# Reshaping a minibinder against a phage prohead protease

The surface covered by this binder spanned several strands, their neighbouring loops and a short, acidic stretch of helix on an HK97-family phage prohead protease from Moraxella. The binder was a 69-residue miniprotein that presented two helices to this site. Every structure and binding outcome here came from computation rather than experiment.

Target sequence: MHYLLTETTPAMIAPADQTDKAVKRTFNGIANSGKPFVYHGVRAIADLSDITFADKVPTLLLHDRDKRVGFGVLSVADNQLIIKGELLDNEHGQALARESDDGFPFQMSAHIIADCEEKLSHGQTAVVNGQTLTGEITILRKCRVSEVSFTPTGVDNQTMAMILSQTHNQKENAMSNPNPPQKKRNC

Starting binder sequence: MSKRLKEAEKEYEKKRAKIMKEMRKIRKKMYEEIGTMTSEERQRYMSEFMKLAKKRLKLRQEFEKAKKQ

The predicted pose of the binder on its target:
């Protein structure tokens, strides 16, 4: 099951005048807050104690695999997924940095793939990411992060959903389900 | 450019520079310390940063509107 956050967290891009002008532009942010989110009408939370990722993950614009803007190193600290990274010196990375320098308050959204889901029913409780949850909520277990995207701030949910659906419309879930093995499981 | 518009632009740049200075302070602290901060500290700094970014964007939008009058 692939999840994109509909709630986003702020990103911070280092200004050009803060570093040696020969060096690359860097960023940091919260890639996942560790709190509940809503994805396609489902209330969910990612179990960050059970999350994996490559040594470096790509960062994209609006989850568009053709718009690579950078890469970063993820870590889990104090019940949050944090990222530190750098922007590529390409048209997309340069445009992102320029817009941030102009004051655009970019946010981030992680693409999370869960190997299993644990549904918490109404009235049931569990502790996830240092907080007590009450159902109904889906707890995402054995998660992987494939990429972290920059997203615009101030785009309403319907506008963001349309943009994400166009990127997400590659039907990854449908193509994954008919033949291949990945399916929802109880943890 | 009229004298009125030149004075408005100067005031805009002054206000923008103050916001930029505060944003740089927060970015520097976050860049250096994000891995050792508590989640509460991260949220506080991120919230303040986002407030400043929105204020700066609003300031630019107001200046651009004033230029069209």
């Amino acid at each position: 099951m692939h999840y994109l956050l509909t709630e986003t967290t702020p990103a911070m891009i280092a200004p050009a005048d803060q570093t040696d002008k020969a060096v690359k532009r860097t960023f940091n942010g919260i890639a996942n807050s560790g709190k509940p989110f809503v994805y396609h009408g489902v209330r969910a939370i990612a179990d960050l104690s059970d999350i994996t990722f490559a040594d470096k993950v790509p960062t994209l614009l609006l989850h568009d695999r053709d718009k690579r803007v950078g890469f970063g190193v993820l870590s889990v600290a104090d019940n949050q997924l944090i990222i530190k990274g750098e922007l590529l010196d390409n048209e997309h990375g340069q445009a992102l940095a320029r817009e941030s320098d102009d004051g655009f308050p970019f946010q981030m959204s992680a693409h999370i793939i869960a190997d299993c889901e644990e549904k918490l029913s109404h009235g049931q409780t569990a502790v996830v990411n240092g907080q007590t949850l009450t159902g109904e909520i889906t707890i995402l277990r054995k998660c992987r992060v494939s990429e972290v995207s920059f997203t615009p701030t101030g785009v309403d949910n319907q506008t963001m959903a349309m943009i994400l659906s166009q990127t997400h419309n590659q039907k990854e879930n449908a193509m994954s389900n008919p033949n291949p093995p990945q399916k929802k499981r109880n943890c | 450019m009229s004298k009125r518009l030149k004075e408005a632009e100067k005031e805009y740049e002054k206000k923008r520079a103050k916001i930029m200075k505060e944003m740089r302070k927060i970015r520097k602290k976050m860049y250096e310390e994000i891995g050792t901060m508590t989640s509460e500290e991260r949220q506080r700094y991120m919230s303040e940063f986002m407030k400043l970014a929105k204020k700066r964007l609003k300031l630019r939008q107001e200046f651009e509107k004033a230029k069209k009058q």

Each variant was built from, and compared with, the running best, initially the starting binder. Residues belong to the binder unless identified as the target's.

## p.Arg42Val, p.Met46Leu and p.Arg60Lys

With p.Arg42Val, p.Met46Leu and p.Arg60Lys, predicted binding weakened relative to the running best. On the second helix, Arg42 had hydrogen-bonded to the backbone of target Ala77, Met46 had rested against target Pro10, Met12, Gly29 and Ile30, and Arg60 had grazed target Asp102. The variant could not be placed reliably, and no single change could be blamed.

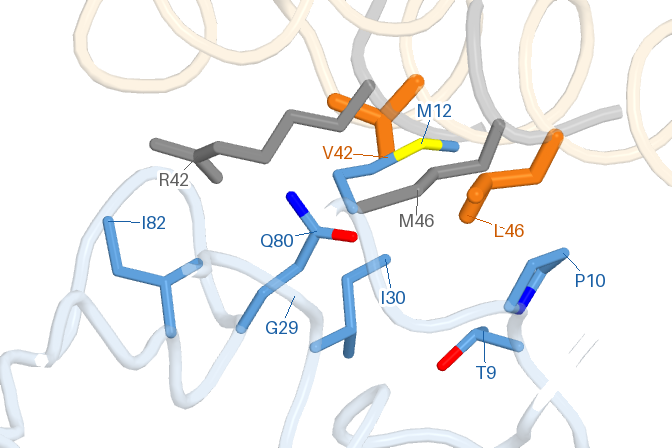
Changes p.Met46Leu and p.Arg42Val (old side chains gray, new orange) near target Pro10, Met12, Ile30 and Ile82 (blue). These views use one predicted model apiece and draw its polar contacts as dashes; a bond that most other predictions lack is treated as absent in the text.

## p.Tyr45Phe and p.Leu57Met

The takeaway for p.Tyr45Phe and p.Leu57Met was that predicted binding held steady. Tyr45 had brushed target Met12, and Leu57 target Gly103 and Pro105. Neither replacement kept a consistent contact, although the first helix gained some. Both second-helix positions seemed peripheral, and the starting binder was retained.

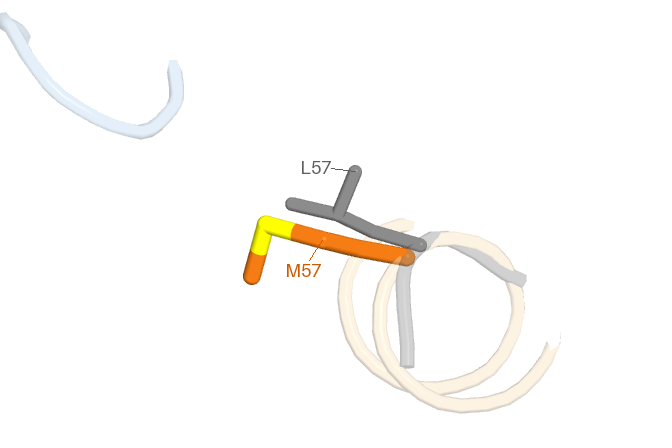
Change p.Leu57Met, with the old binder laid onto the new pose and no target residue near enough to draw.

## p.Ala53Met

As a result of p.Ala53Met, predicted affinity was lost. Ala53, on the second helix, had sat against target Pro105, whereas the variant had no dependable pose. A long, nonpolar side chain may have been a poor match for the backbone of this target loop.

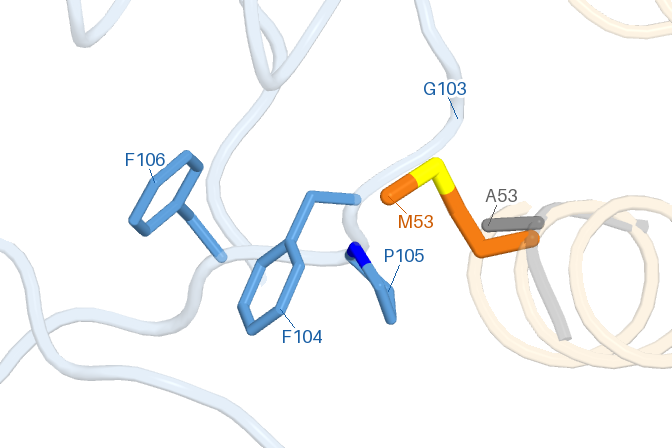
Change p.Ala53Met, laid onto the earlier pose beside target Gly103, Phe104, Pro105 and Phe106.

## p.Met23Asn

Relative to the running best, p.Met23Asn made the modelled interaction much stronger. Met23, on the first helix, had no consistent partner, and Asn23 only skimmed target Gly103. Nearby, however, Met20 settled against target Asp102 and Gly103, and Arg27 formed a salt bridge with target Asp101, while Met46 lost touch with target Gly29. The smaller, polar residue perhaps let its neighbours approach the acidic patch. This variant became the running best.

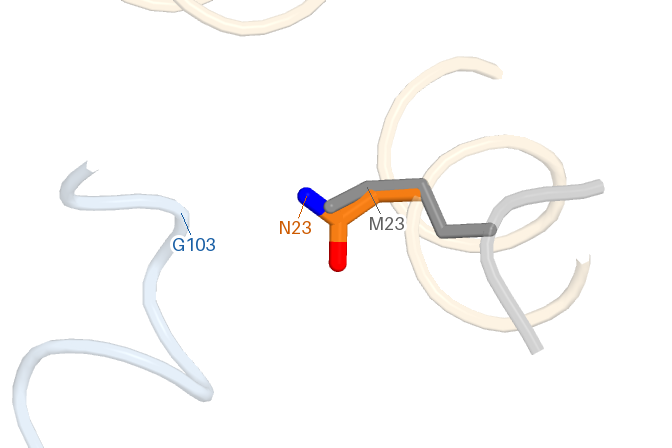
Change p.Met23Asn beside target Gly103.

## p.Lys28Met, p.Arg42Leu and p.Gln43Leu

Together, p.Lys28Met, p.Arg42Leu and p.Gln43Leu were predicted to be a large setback. Met28 preserved the contact of Lys28 with target Pro15, and Leu43 gave up only marginal contacts. Leu42 lay against target Pro10 and Ile30 but could not replace the arginine's hydrogen bonds to target Ala77 and Gln80. Ile34 also left target Ile82 and Lys84. Losing the polar anchor at position 42 was a plausible cause.

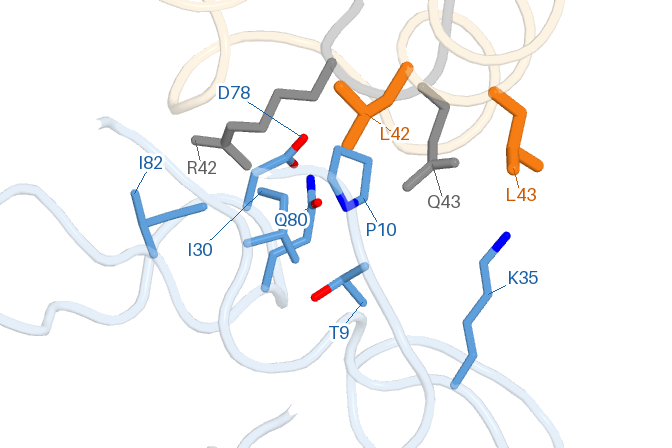
Changes p.Arg42Leu and p.Gln43Leu near target Pro10, Ile30, Asp78, Gln80 and Ile82.

## p.Lys54Leu, p.Arg56Asn and p.Leu57Tyr

The combination of p.Lys54Leu, p.Arg56Asn and p.Leu57Tyr did not appreciably alter predicted binding. Leu54 grazed target Val155 and Tyr57 leaned on target Val155 and Asp156, where their predecessors had no steady partners. Asn56, however, lost the arginine's hydrogen bond to the backbone of target Asp102. Gains and losses may have cancelled, and the changes were not kept.

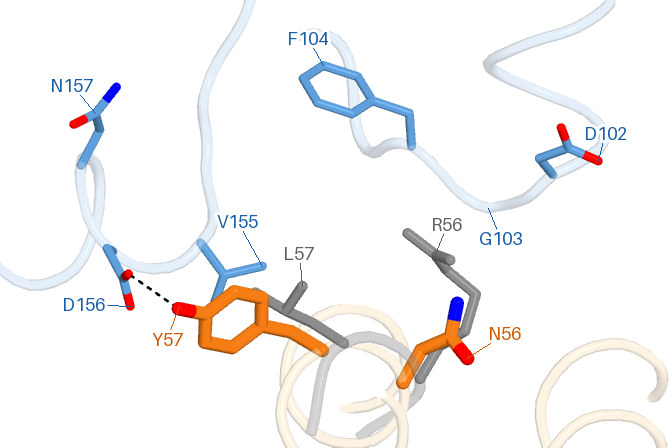
Changes p.Arg56Asn and p.Leu57Tyr near target Asp102, Gly103, Val155 and Asp156.

## p.Tyr31Met, p.Gln43Glu and p.Gln61Arg

With p.Tyr31Met, p.Gln43Glu and p.Gln61Arg, predicted binding weakened greatly. Tyr31, on the first helix, had lain against target Ala14, Thr26 and Lys84, and its backbone had hydrogen-bonded to that lysine. Gln43 had made only light contact and Gln61 nothing steady. No reliable pose emerged, but losing the aromatic ring seemed the likeliest explanation.

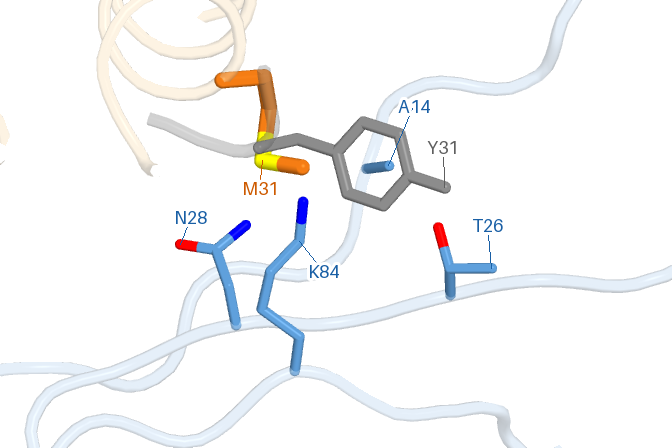
Change p.Tyr31Met, laid onto the earlier pose near target Ala14, Thr26, Asn28 and Lys84.

## p.Tyr31Met and p.Gln43Asn

For p.Tyr31Met and p.Gln43Asn, the result was that predicted binding deteriorated sharply. Position 43 stayed neutral and polar this time, yet the binder again lacked a credible placement. This strengthened the suspicion, without proving it, that flexible methionine could not replace a broad ring against the target's strands.

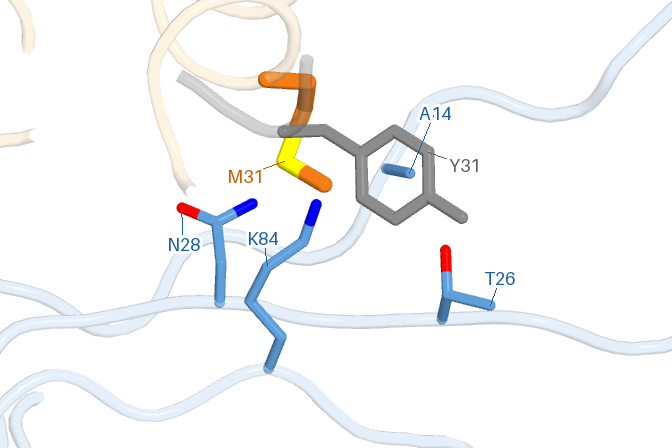
Change p.Tyr31Met, overlaid on the earlier pose among target Ala14, Thr26, Asn28 and Lys84.

## p.Ile26Leu

As a result of p.Ile26Leu, much predicted affinity was lost. Ile26, on the first helix, had rested on target Met12, and the variant yielded no trustworthy pose. Leucine is equally large but branches farther from the backbone, so shape may have mattered. The modest original contact did not explain the size of the loss.

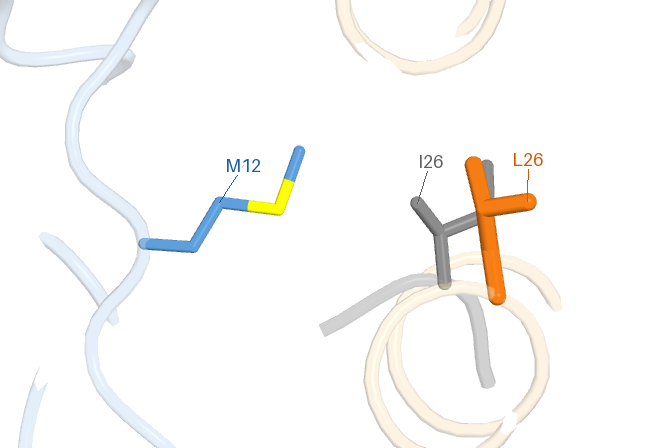
Change p.Ile26Leu, laid onto the earlier pose beside target Met12.

## p.Arg42Ala

Relative to the running best, p.Arg42Ala made the modelled interaction far weaker. Arg42 had stretched across target Ile30, Ala77 and Ile82 and hydrogen-bonded to target Gln80 and the Ala77 backbone. Alanine offered neither the reach nor the polar tip, and no convincing pose remained. This single change showed that the arginine mattered in its own right.

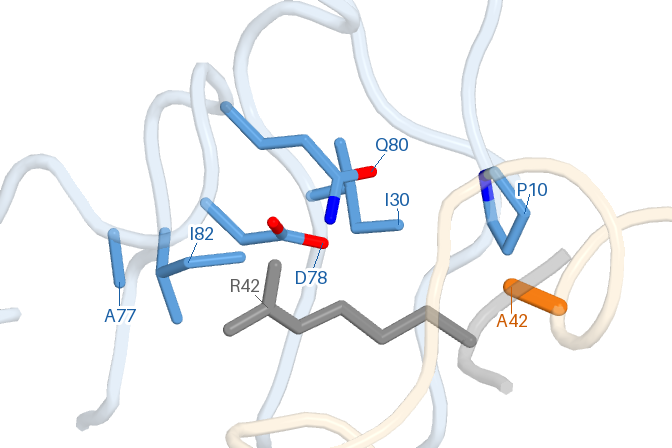
Change p.Arg42Ala near target Ile30, Ala77, Gln80 and Ile82.

## p.Arg27Ala and p.Tyr31Met

The pair p.Arg27Ala and p.Tyr31Met was likely a major setback for predicted binding. Arg27 had touched target Met12 and Pro15, hydrogen-bonded to the target's Ile13 backbone and paired with target Asp101, although it lay near the like-charged target Arg25. Removing it along with the Tyr31 ring left no dependable pose, and the two effects could not be separated.

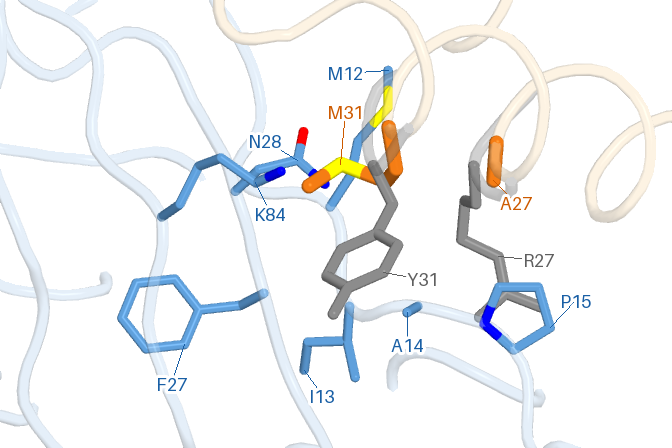
Changes p.Arg27Ala and p.Tyr31Met, laid onto the earlier pose near target Met12, Ile13, Pro15 and Lys84.

## p.Arg27Ala and p.Arg56Asn

Combining p.Arg27Ala and p.Arg56Asn hurt predicted binding badly. The two arginines had engaged target Asp101 and Asp102 from opposite helices, and the variant could not be positioned with confidence. Since Asn56 had been tolerated in another combination, the loss suggested that this arrangement needed Arg27, or at least one of the two arginines.

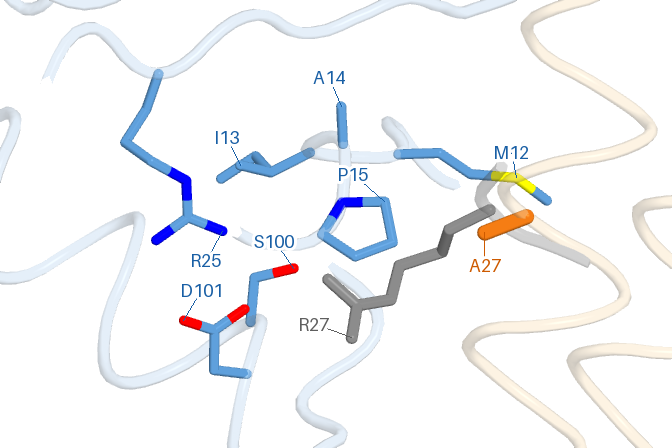
Change p.Arg27Ala, laid onto the earlier pose near target Met12, Ile13, Pro15, Arg25 and Asp101.

## p.Asn23Ser, p.Ser39Thr and p.Arg42Val

With p.Asn23Ser, p.Ser39Thr and p.Arg42Val, predicted binding fell far below the running best. Asn23 had only skimmed the target, while Ser39 had hydrogen-bonded to target Asp78 and touched target Gln80. No reliable pose was found. Threonine retained a hydroxyl, but valine lacked the length and hydrogen bonding of Arg42, which could alone have accounted for the result.

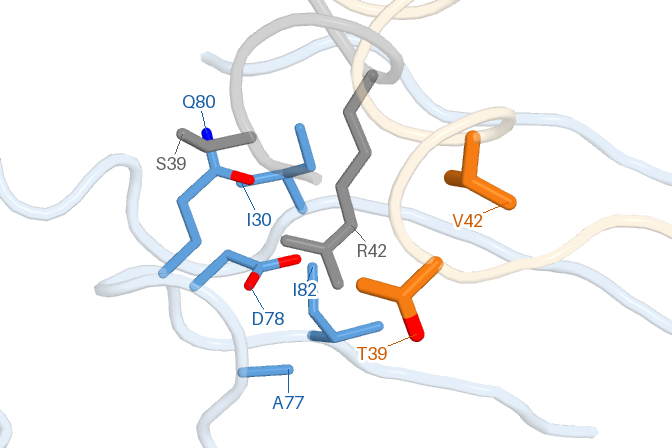
Changes p.Arg42Val and p.Ser39Thr near target Ile30, Ala77, Asp78, Gln80 and Ile82.

## p.Arg16Asp, p.Arg42His and p.Phe49Met

The outcome for p.Arg16Asp, p.Arg42His and p.Phe49Met was a steep deterioration in predicted binding. Asp16 put negative charge where arginine had formed a salt bridge with target Asp102. His42 shortened the anchor at target Ala77, and Met49 removed a ring that had covered target Pro10, Met12 and Pro105. Without a credible pose, any of them could have been responsible.

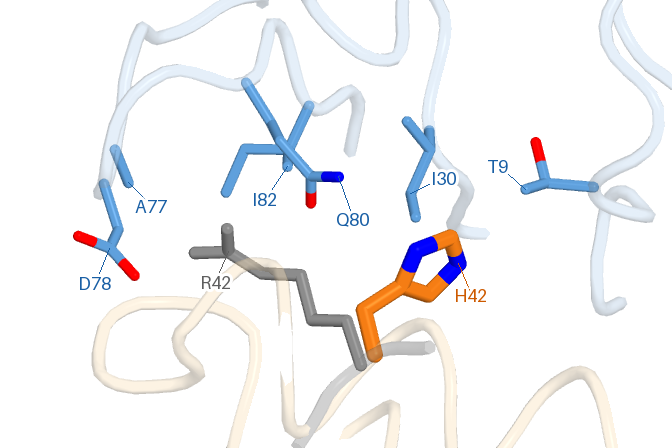
Change p.Arg42His, laid onto the earlier pose near target Ile30, Ala77, Gln80 and Ile82.

## p.Arg27Ala, p.Met46Phe and p.Ala53Gln

As a result of p.Arg27Ala, p.Met46Phe and p.Ala53Gln, considerable predicted affinity was gained. The binder shifted on the target. Phe46 kept the methionine's contacts with target Pro10, Met12 and Ile30 and added target Ala11 and Gly29. Gln53 traded contact with target Pro105 for hydrogen bonds to target Ser100 and the Phe104 backbone. Ala27 gave up the arginine's interactions and nestled against target Ala14, while Met20 moved onto target Pro15 and Asp101.

Glutamine's amide could satisfy backbone groups as methionine could not, suggesting that size alone had not been the earlier problem at position 53. The new contacts may also have made Arg27 dispensable. No change could be credited individually, and all three entered the running best.

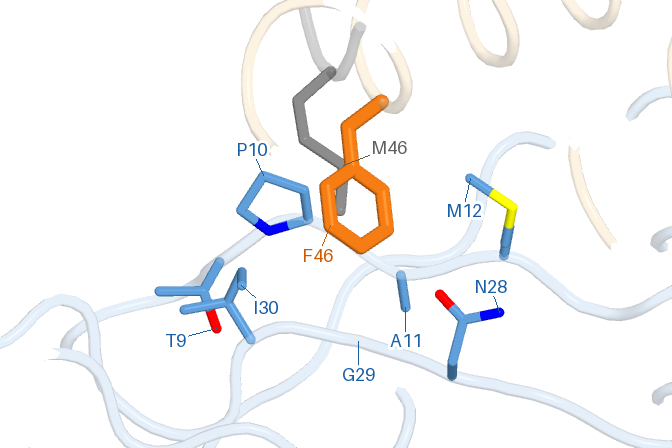
Change p.Met46Phe against target Pro10, Ala11, Met12, Gly29 and Ile30.

## p.Arg56Asn and p.Arg60Lys

Relative to the running best, p.Arg56Asn and p.Arg60Lys made the modelled interaction stronger. Asn56 kept the arginine's hydrogen bond to the backbone of target Asp101 and added contact with target Gly103. Lys60 preserved the salt bridge with target Asp102. Shorter side chains perhaps suited the shifted pose, although the similar contacts explained little of the gain. Both changes had appeared in earlier variants that brought no improvement, but here both were carried forward.

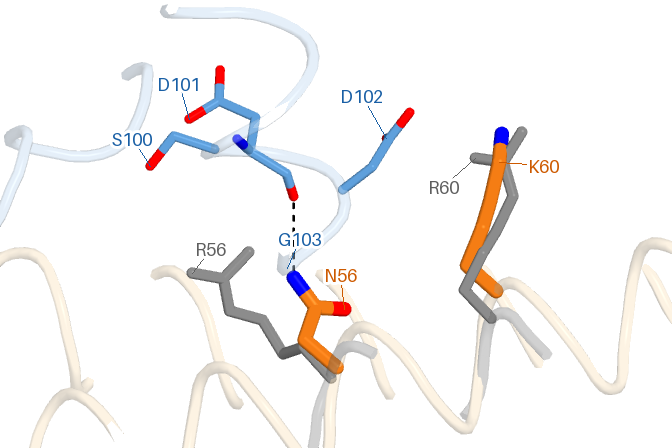
Changes p.Arg56Asn and p.Arg60Lys near target Ser100, Asp101, Asp102 and Gly103.

## p.Lys60Leu

For predicted binding, p.Lys60Leu was likely a wash. Leu60 still touched target Asp102 but could not form a salt bridge, and Met20 lost contact with target Ala16. The charge pair apparently contributed little, perhaps because water competed for it. Lys60 was retained.

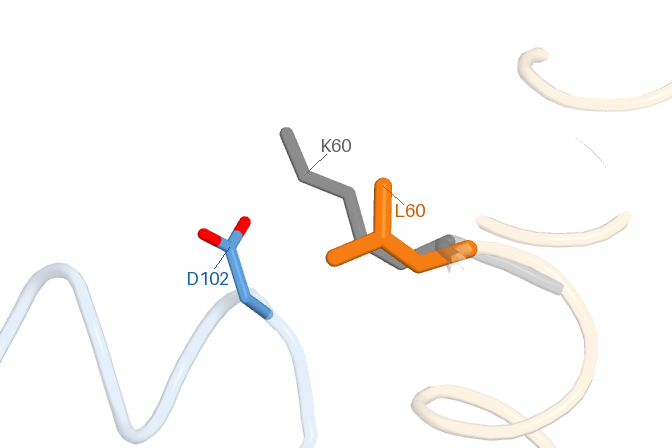
Change p.Lys60Leu beside target Asp102.

## p.Ser39Leu

The change p.Ser39Leu made no real difference to predicted binding. Like the serine, Leu39 touched target Gln80 and hydrogen-bonded to target Asp78 through its own backbone, which probably explained the tolerance. Ile34 lost contact with target Asn28, and Arg42 with target Ile82. The running best stood.

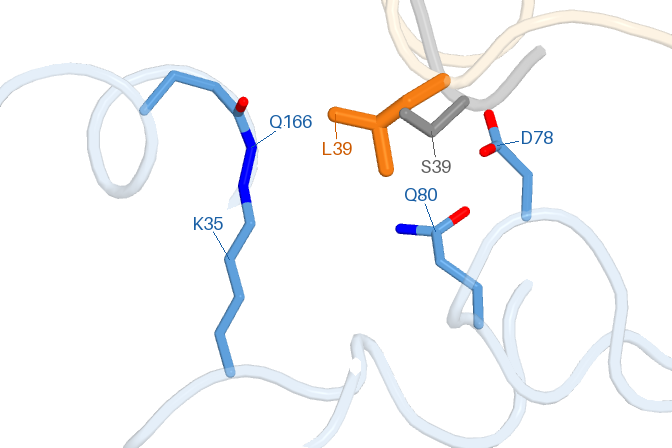
Change p.Ser39Leu near target Lys35, Asp78, Gln80 and Gln166.

## The resulting binder

The best design carried p.Met23Asn, p.Arg27Ala, p.Met46Phe, p.Ala53Gln, p.Arg56Asn and p.Arg60Lys. It was predicted to bind far better than the starting binder, with a confidently modelled interface.

Final binder sequence: MSKRLKEAEKEYEKKRAKIMKENRKIAKKMYEEIGTMTSEERQRYFSEFMKLQKKNLKLKQEFEKAKKQ

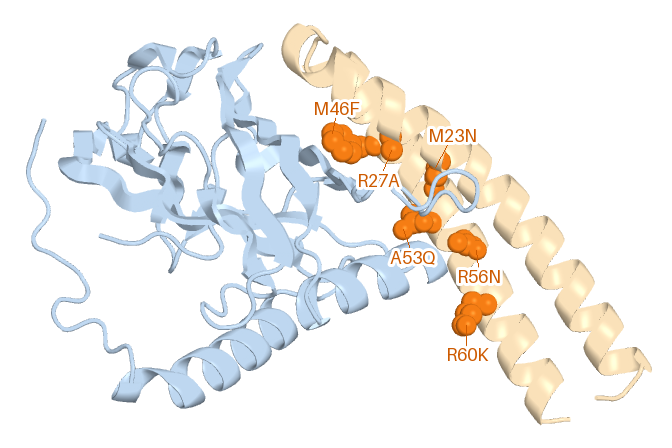
The final complex, with the target pale blue, the binder pale orange and side chains that differ from the start as orange spheres.

## What the predictions favored at this site

The predictions favored a nonpolar centre around target Met12, formed by Ile26, Met30, Phe46 and Phe49, with even leucine disfavored at position 26. On the target's strands, they favored the long, hydrogen-bonding Arg42, since every variant replacing it fared worse. Tyr31 also appeared worth keeping beside Ile34, although it was never changed alone.

From target Ser100 to Phe104, the preferred partners were polar side chains able to bond to backbone: Arg16, Gln53 and Asn56. Methionine was best avoided at position 53, and asparagine clearly outperformed it at position 23. Alanine at position 27 was favorable only in the company of Phe46 and Gln53. In the final pose, positions 39 and 60 each accepted leucine, so the predictions favored preserving central packing and hydrogen bonds to the target's backbone over preserving a peripheral charge pair.